Designing a nanobody against a DUF2811 protein

The target is a DUF2811 domain-containing protein from the Nostocaceae, a family of cyanobacteria.

Target sequence: MNSTQNIFTTLPETLHQSLNTYLEKHPDWDEHRLITAAISLFLLQNADGDRGVSQVYLETLFRCG

Starting nanobody (VHH), 118 residues: QVKLEESGGGLVQAGGSLRLSCAASGRTFDLDVMGWFRQTPGKERELVAAIILFLGILHYADSVKGRFTISRDNAKSTVYLQMNSLKPEDTAVYYCAAWDLEELKQYWGPGTQVTVSS

Structure prediction before any mutation:
Amino acid sequence: MNSTQNIFTTLPETLHQSLNTYLEKHPDWDEHRLITAAISLFLLQNADGDRGVSQVYLETLFRCG
Amino acid sequence: QVKLEESGGGLVQAGGSLRLSCAASGRTFDLDVMGWFRQTPGKERELVAAIILFLGILHYADSVKGRFTISRDNAKSTVYLQMNSLKPEDTAVYYCAAWDLEELKQYWGPGTQVTVSS
């Protein structure tokens, strides 16, 4: 089982509105999946070889479970 | 639309080797990830190995690291899984998987059985 951690933050209103519009159009996505994929991809593009991040990214894309 | 087709599965003795192939056909230009998952009855599919194509990153599950090698042939949109030092616990249905970055959709092959006898 994978542990999770909560974070609290705010988003600029226009970004939050765009996110909600996207999620309404794409029911196979939810906020957790989208944010997890985006953050993991950013880290993979900008960080040295973190295998934990690549595992999260791949499992988030393929929704194993 | 993308279609994935696996080949190369079968029965092998423990310690042996198999090479799986997955051919992708259709609109394959936007595939960002190709890889392999496996599933035993009553369990969820588990990630075995994958290539994040545009980053050039290879990923392996801890249980197969050092024994399995993933590779690709860009000219044919084909991914391979070389499986060495096979163990009975590697017995599973192996599924090819792909992620389309444009459609934001996952694709799966029908699966190929790998059976490792003791």

The site is largely helical and includes target Tyr22, Leu44, Gln45, Ser54, Tyr57, Leu58, Leu61 and Phe62, with Trp29 and Cys64 in loops. The nanobody meets it with its CDR loops and framework. All structures and binding outcomes here are computed, not measured.

Numbering runs sequentially along each chain, not by an antibody scheme. Mutations are always in the binder and are made on the current lead, the best design so far, beginning with the starting nanobody.

Design 1. Problem: Binder Asp32 in CDR1 grazes target Tyr57, while Ile52 in CDR2 packs against target Tyr57 and Leu58. Claim: D32Y+I52V is a better predicted binder than the current lead. Agree or disagree? Solution: Disagree; it is about equal, and the lead stays. Tyr32 finds no steady partner and Val52 only brushes target Tyr57. New packing of binder Val33 on target Leu61 and binder Phe54 on target Leu41 may offset the losses.

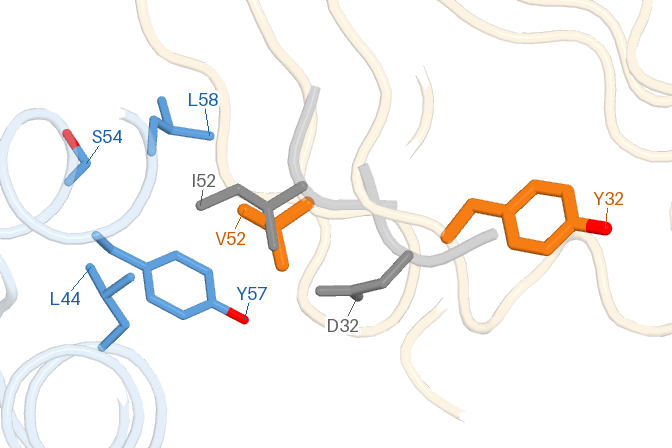
I52V and D32Y near target Tyr57 and Leu58, with old side chains gray, new ones orange and target residues blue. Each close-up shows one of several predicted models, with close polar atoms joined by dashes; the discussion ignores those that don't recur across predictions.

Design 2. Problem: Binder Ile52 rests on target Tyr57 and Leu58, and Trp99 in CDR3 on target Trp29, Leu61 and Phe62. Would I52A+W99R be expected to lose grip? Solution: Yes, its predicted grip loosens greatly, and it is discarded. No reliable binding pose emerges. Shrinking one hydrophobic side chain while putting a charge in place of another probably undermines the packing, though either mutation could dominate.

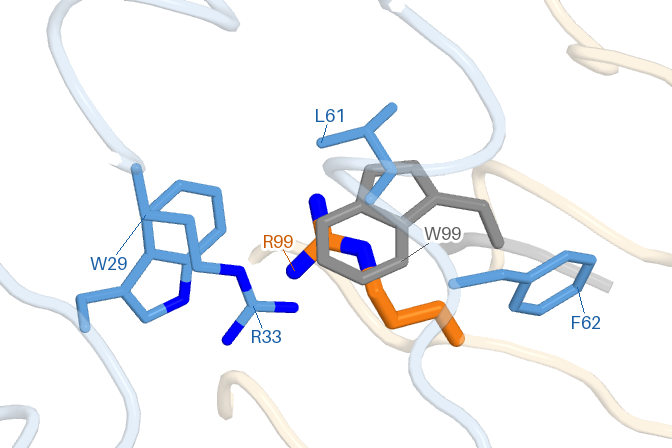
W99R with target Trp29, Arg33, Leu61 and Phe62.

Design 3. Problem: Binder Leu55 in CDR2 touches target Gln45, and Leu101 in CDR3 has no lasting contact. How would L55R+L101G change modelled engagement? Solution: It leaves engagement about unchanged, so the lead stays. Arg55 still packs on target Gln45 and hydrogen-bonds to the backbone of target Leu44, while Gly101 remains free. Arginine's long carbon stem may stand in for leucine.

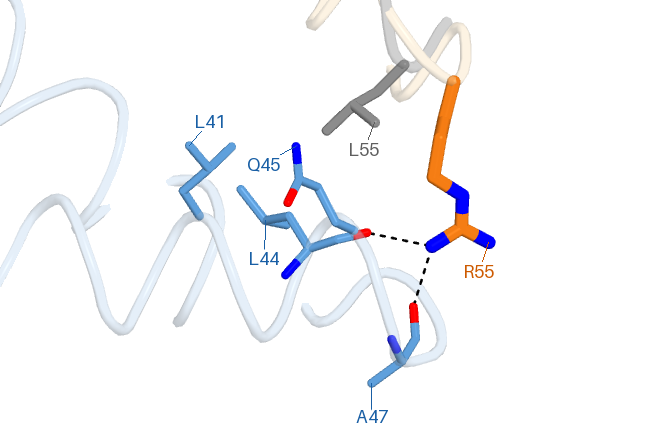
L55R with target Leu41, Leu44 and Gln45.

Design 4. Problem: In CDR3, binder Ala97 packs on target Phe62 and Leu104 on target Tyr22. Claim: A97G+L104K improves on the current lead. Agree or disagree? Solution: Agree, it is predicted to bind better and becomes the lead. Gly97 only skims target Phe62, and Lys104 lightly touches target Tyr22, Asp28 and Trp29. These thinner contacts do not explain the gain, although a positive charge near the acidic Asp28 might help.

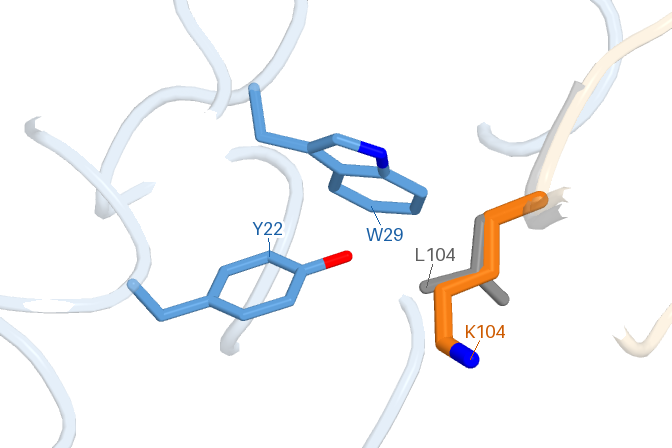
L104K with target Tyr22 and Trp29.

Design 5. Problem: Binder Ile52 covers target Tyr57 and Leu58, and Ile57 in CDR2 meets target Leu44. Would I52L+I57Y lose grip in the model? Solution: No, its predicted grip stays about the same, and the lead is unchanged. Leu52 keeps isoleucine's partners, as suits a hydrophobic residue of equal size. Binder Tyr57 packs on target Ser54 instead of Leu44, apparently an even trade.

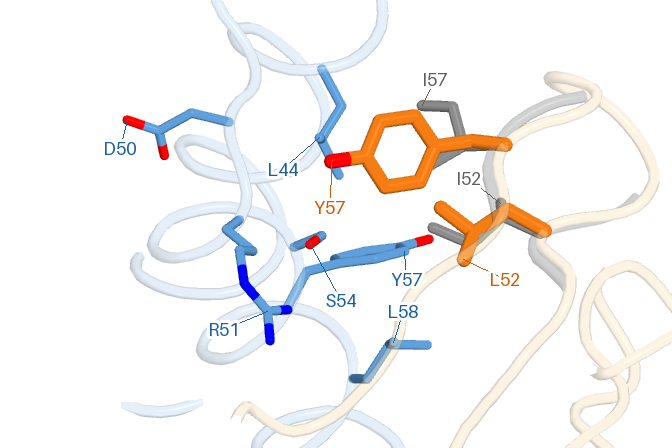
I52L and I57Y with target Leu44, Ser54, Tyr57 and Leu58.

Design 6. Problem: Binder Leu55 lies against target Gln45, and Lys104 grazes target Tyr22, Asp28 and Trp29. What would L55Q+K104I do to computed engagement? Solution: It weakens engagement and is dropped. Gln55 still touches target Gln45, Ile104 packs on target Trp29, and binder Asp32 gains a hydrogen bond to target Tyr57. The contacts give no clear cause; position 104 may prefer a polar side chain, or 55 may miss its leucine.

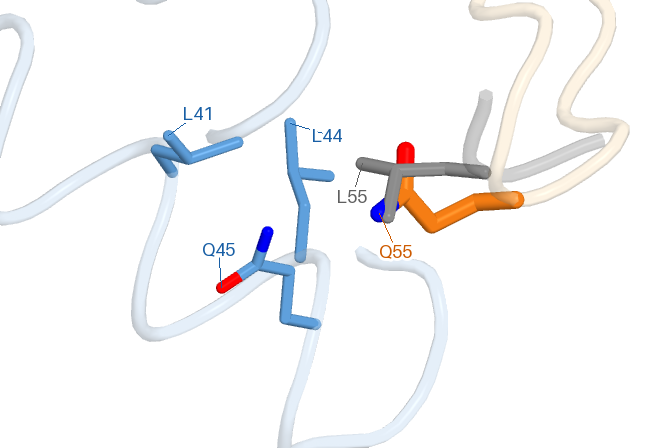
L55Q with target Leu41, Leu44 and Gln45.

Design 7. Problem: Binder His59 in CDR2 hydrogen-bonds to target Ser54 and packs on Ser54, Gln55 and Leu58. Binder Trp99 sits against target Trp29, Leu61 and Phe62. Claim: H59V+W99F beats the current lead. Agree or disagree? Solution: Disagree; it is predicted to bind worse and is not kept. Phe99 retains tryptophan's partners, but Val59 loses the hydrogen bond and target Gln55. Binder Leu55 and Ile57 also lose their packing, so the trouble probably lies in CDR2.

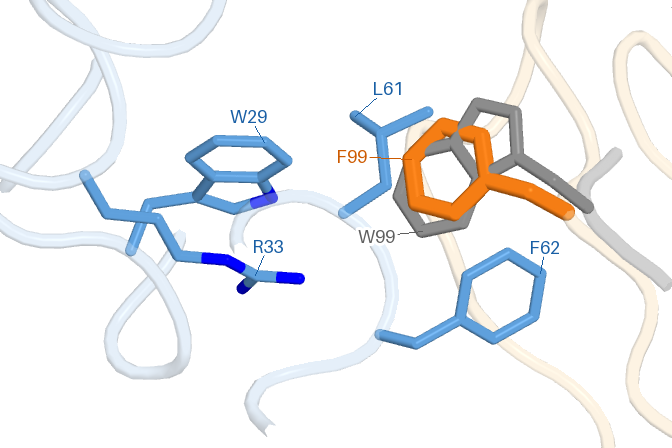
W99F with target Trp29, Arg33, Leu61 and Phe62.

Design 8. Problem: Binder Ile52 contacts target Tyr57 and Leu58, while Trp99 contacts target Trp29, Leu61 and Phe62. If I52Q+W99I were made, should its grip slip? Solution: Yes, the modelled grip loosens sharply, and the lead stays. The complex has no dependable pose. A polar amide on a hydrophobic patch and the loss of a broad ring are both plausible causes.

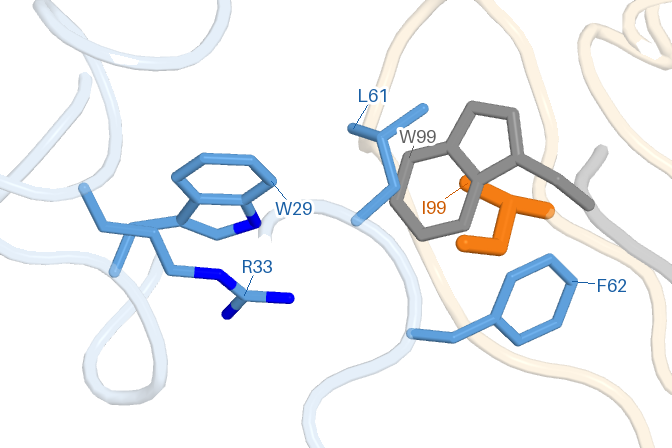
W99I with target Trp29, Arg33, Leu61 and Phe62.

Design 9. Problem: Binder Trp99 packs on target Trp29, Leu61 and Phe62, and Leu101 has no steady partner. How would W99F+L101Q alter predicted engagement? Solution: It strengthens engagement and becomes the lead. Phe99 keeps the same partners, Gln101 stays free, and binder Lys104 gains a backbone hydrogen bond with target Trp29. The smaller ring may let CDR3 settle closer, or glutamine may better suit an exposed spot. The result also supports suspecting H59V in design 7.

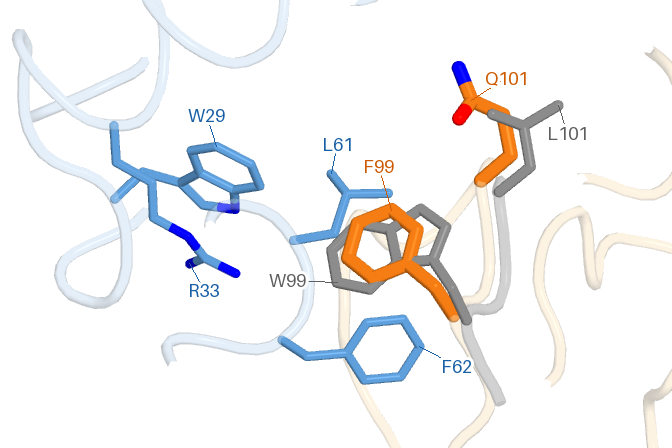
W99F and L101Q with target Trp29, Arg33, Leu61 and Phe62.

Design 10. Problem: Binder His59 hydrogen-bonds to target Ser54 and packs on Arg51, Gln55 and Leu58. Binder Phe99 touches target Trp29, Leu61 and Phe62. Claim: H59A+F99L outdoes the current lead. Agree or disagree? Solution: Disagree; predicted binding is far worse, and it is discarded. Ala59 only grazes target Ser54 and Leu58, and Leu99 misses target Trp29. Backbone hydrogen bonds from binder Tyr60 to target Arg51 and binder Lys104 to target Trp29 vanish, suggesting that both loops lose support.

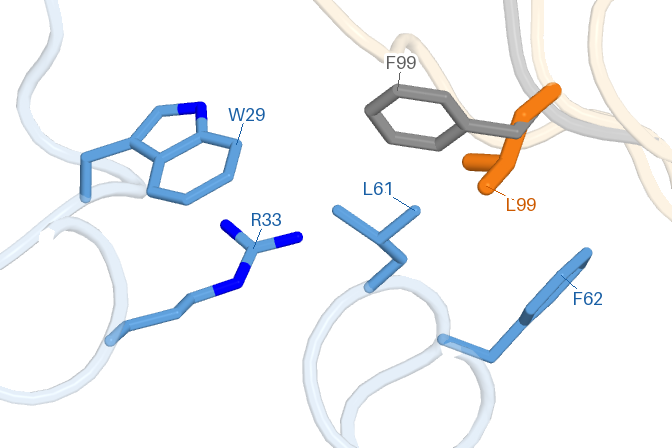
F99L with target Trp29, Arg33, Leu61 and Phe62.

Design 11. Problem: Binder Leu53 and Leu58, both in CDR2, make no steady target contact. Would L53E+L58I be expected to lose grip? Solution: No, its predicted grip tightens, and it becomes the lead. Neither new side chain settles against the target, but binder Phe54 gains packing on target Leu41 while binder Val33 leaves target Leu58. The effect seems indirect, perhaps a shift in loop shape, and neither mutation can be credited alone.

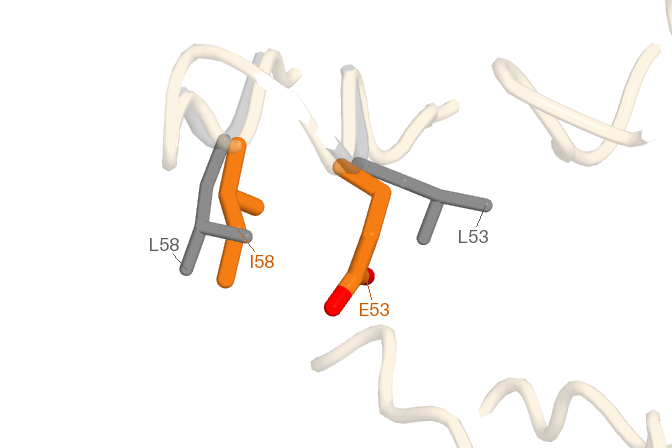
L53E and L58I, with no target residue close enough to draw.

Design 12. Problem: Binder Phe54 in CDR2 packs on target Leu41, and Lys104 packs on target Trp29 with a backbone hydrogen bond. How would F54V+K104N affect modelled engagement? Solution: Engagement is about unchanged, so the lead stays. Val54 loses its contact, while Asn104 keeps the Trp29 interactions and adds a hydrogen bond to target Tyr22. The changes may cancel, and a positive charge at 104 appears optional.

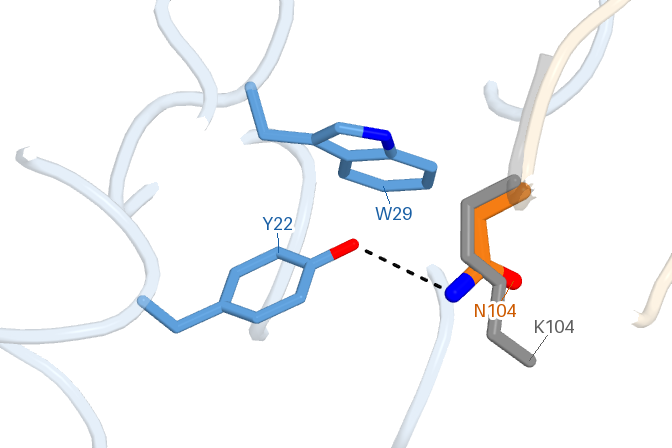
K104N with target Tyr22 and Trp29.

Design 13. Problem: Binder Ile57 touches target Leu44, and Phe99 touches target Trp29, Leu61 and Phe62. Claim: I57V+F99I is the better binder. Agree or disagree? Solution: Disagree; it is computed to bind worse and is dropped. Val57 loses its contact, Ile99 misses target Trp29, and binder Lys104 loses its backbone bond to that residue. As with leucine, an aliphatic side chain at 99 seems unable to span the patch that a ring covers.

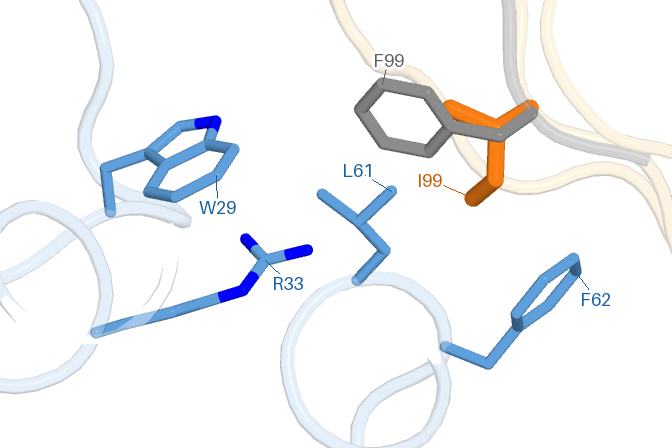
F99I with target Trp29, Arg33, Leu61 and Phe62.

Design 14. Problem: Binder Ile52 packs on target Tyr57 and Leu58, while Lys105 in CDR3 has no regular partner. Would I52M+K105S loosen the predicted grip? Solution: No, it stays about the same, as does the lead. Met52 keeps the packing, Ser105 remains free, and binder Leu55 replaces Phe54 against target Leu41. Position 52 seems to care more about hydrophobic character than exact shape.

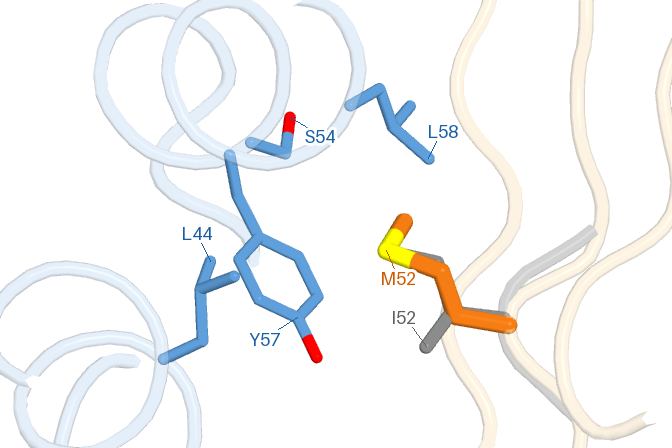
I52M with target Leu44, Ser54, Tyr57 and Leu58.

Design 15. Problem: In CDR3, binder Glu102 has no steady contact, while Gln106 hydrogen-bonds to target Arg33 and packs on Phe62 and Arg63. How would E102G+Q106E change computed engagement? Solution: It makes little difference and is not adopted. Gly102 stays free, and Glu106 keeps the packing and forms a salt bridge with target Arg33. The cost of shedding water from charged groups may cancel the added attraction.

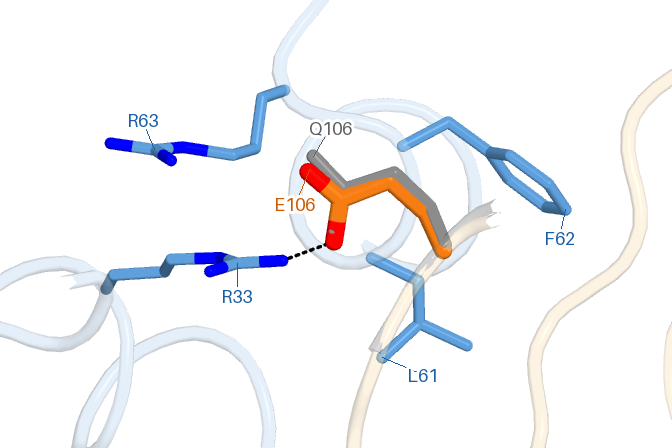
Q106E with target Arg33, Phe62 and Arg63.

Design 16. Problem: Binder Val33 in CDR1 touches target Phe62, and Ile52 touches target Tyr57 and Leu58. Claim: V33A+I52L surpasses the current lead. Agree or disagree? Solution: Disagree; predicted binding is about equal, and the lead stays. Ala33 and Leu52 both keep their predecessors' partners. A methyl group seems sufficient at 33, and leucine again substitutes at 52.

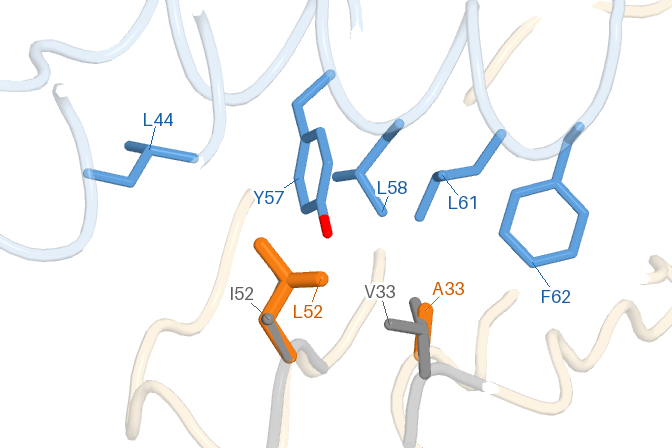
I52L and V33A with target Tyr57, Leu58 and Phe62.

Design 17. Problem: Binder Val33 packs on target Phe62, which binder Gly97 only skims. Would V33S+G97M be expected to lose grip? Solution: Yes, its predicted grip loosens, and it is set aside. Both new residues pack on target Phe62, and contacts appear elsewhere, including binder Arg45 on target Cys64. Added contacts need not mean a better fit: methionine may crowd the ring, or serine's hydroxyl may be poorly placed beside it.

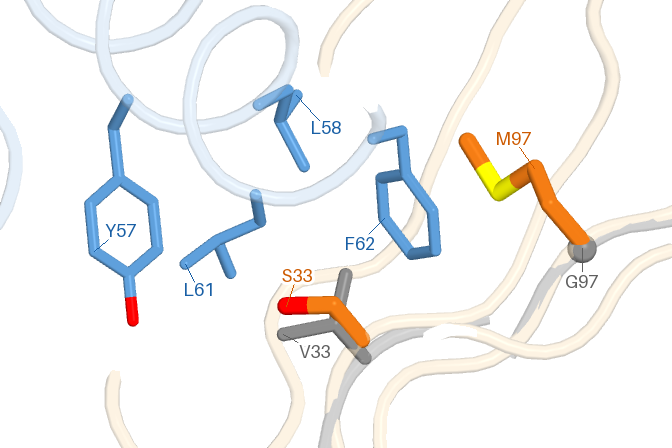
V33S and G97M with target Leu58, Leu61 and Phe62.

Design 18. Problem: Binder Ile52 lies on target Tyr57 and Leu58, and Gly97 brushes target Phe62. What would I52S+G97R do to modelled engagement? Solution: It weakens engagement severely and is discarded. No trustworthy pose is found. Serine probably leaves a hydrophobic patch uncovered, and arginine may force bulk and charge into a tight space, but their effects cannot be separated.

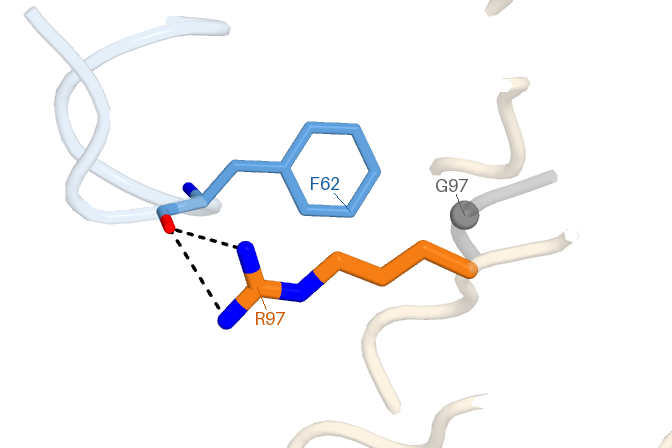
G97R with target Phe62.

Design 19. Problem: Binder Gly97 grazes target Phe62, and Gln106 hydrogen-bonds to target Arg33 while packing on Phe62 and Arg63. Claim: G97A+Q106E binds better than the current lead. Agree or disagree? Solution: Disagree; it is predicted to be about equal, and the lead stays. Ala97 packs on target Phe62. Glu106 forms salt bridges with target Arg33 and Arg63 but also approaches the like-charged Asp28, which may offset them.

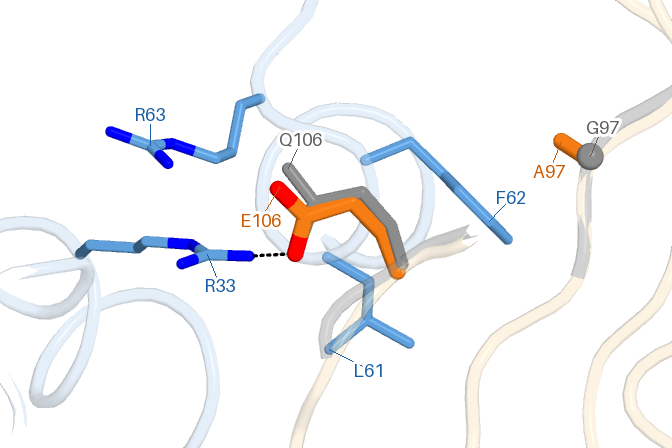
Q106E and G97A with target Arg33, Phe62 and Arg63.

The best overall is design 11, which carries L53E+L58I+A97G+W99F+L101Q+L104K. It is predicted to bind far better than the starting nanobody, with a confidently modelled interface.

Final sequence: QVKLEESGGGLVQAGGSLRLSCAASGRTFDLDVMGWFRQTPGKERELVAAIIEFLGIIHYADSVKGRFTISRDNAKSTVYLQMNSLKPEDTAVYYCGAFDQEEKKQYWGPGTQVTVSS

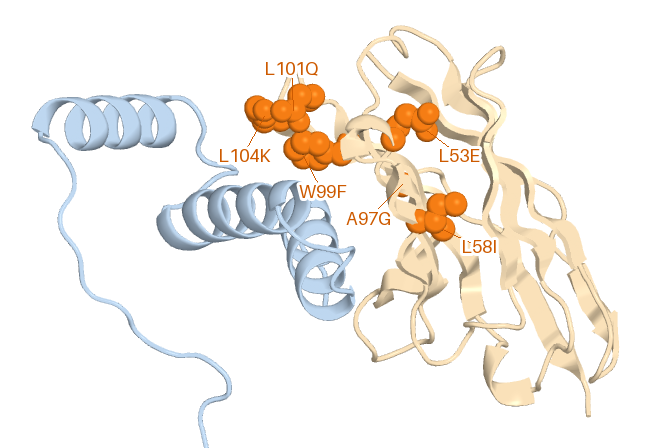
The whole final complex, with the target pale blue, the binder pale orange and side chains that differ from the start as orange spheres.

What does this target want? The predictions favor hydrophobic cover for its Leu58, Leu61 and Phe62. Binder position 99 does best with an aromatic ring that also reaches target Trp29. Around target Phe62, the favored binder residues are small: glycine or alanine at 97, and valine or alanine at 33. Binder framework residues Phe37, Leu47 and Trp108, never varied here, complete this hydrophobic surface.

In CDR2, the predictions favor isoleucine, leucine or methionine at 52, with valine tolerated, and histidine at 59 for its packing and hydrogen bond to target Ser54. At the edges, binder 104 suits lysine or asparagine beside target Trp29, and 106 suits glutamine or glutamate beside target Arg33. The best design also has polar residues at the non-contacting positions 53 and 101.

The models argue against tiny or polar residues at 52, non-aromatic ones at 99, bulk at 97 and smaller replacements for His59. Because every mutation is tested in a pair, these preferences remain inferences from predicted binding.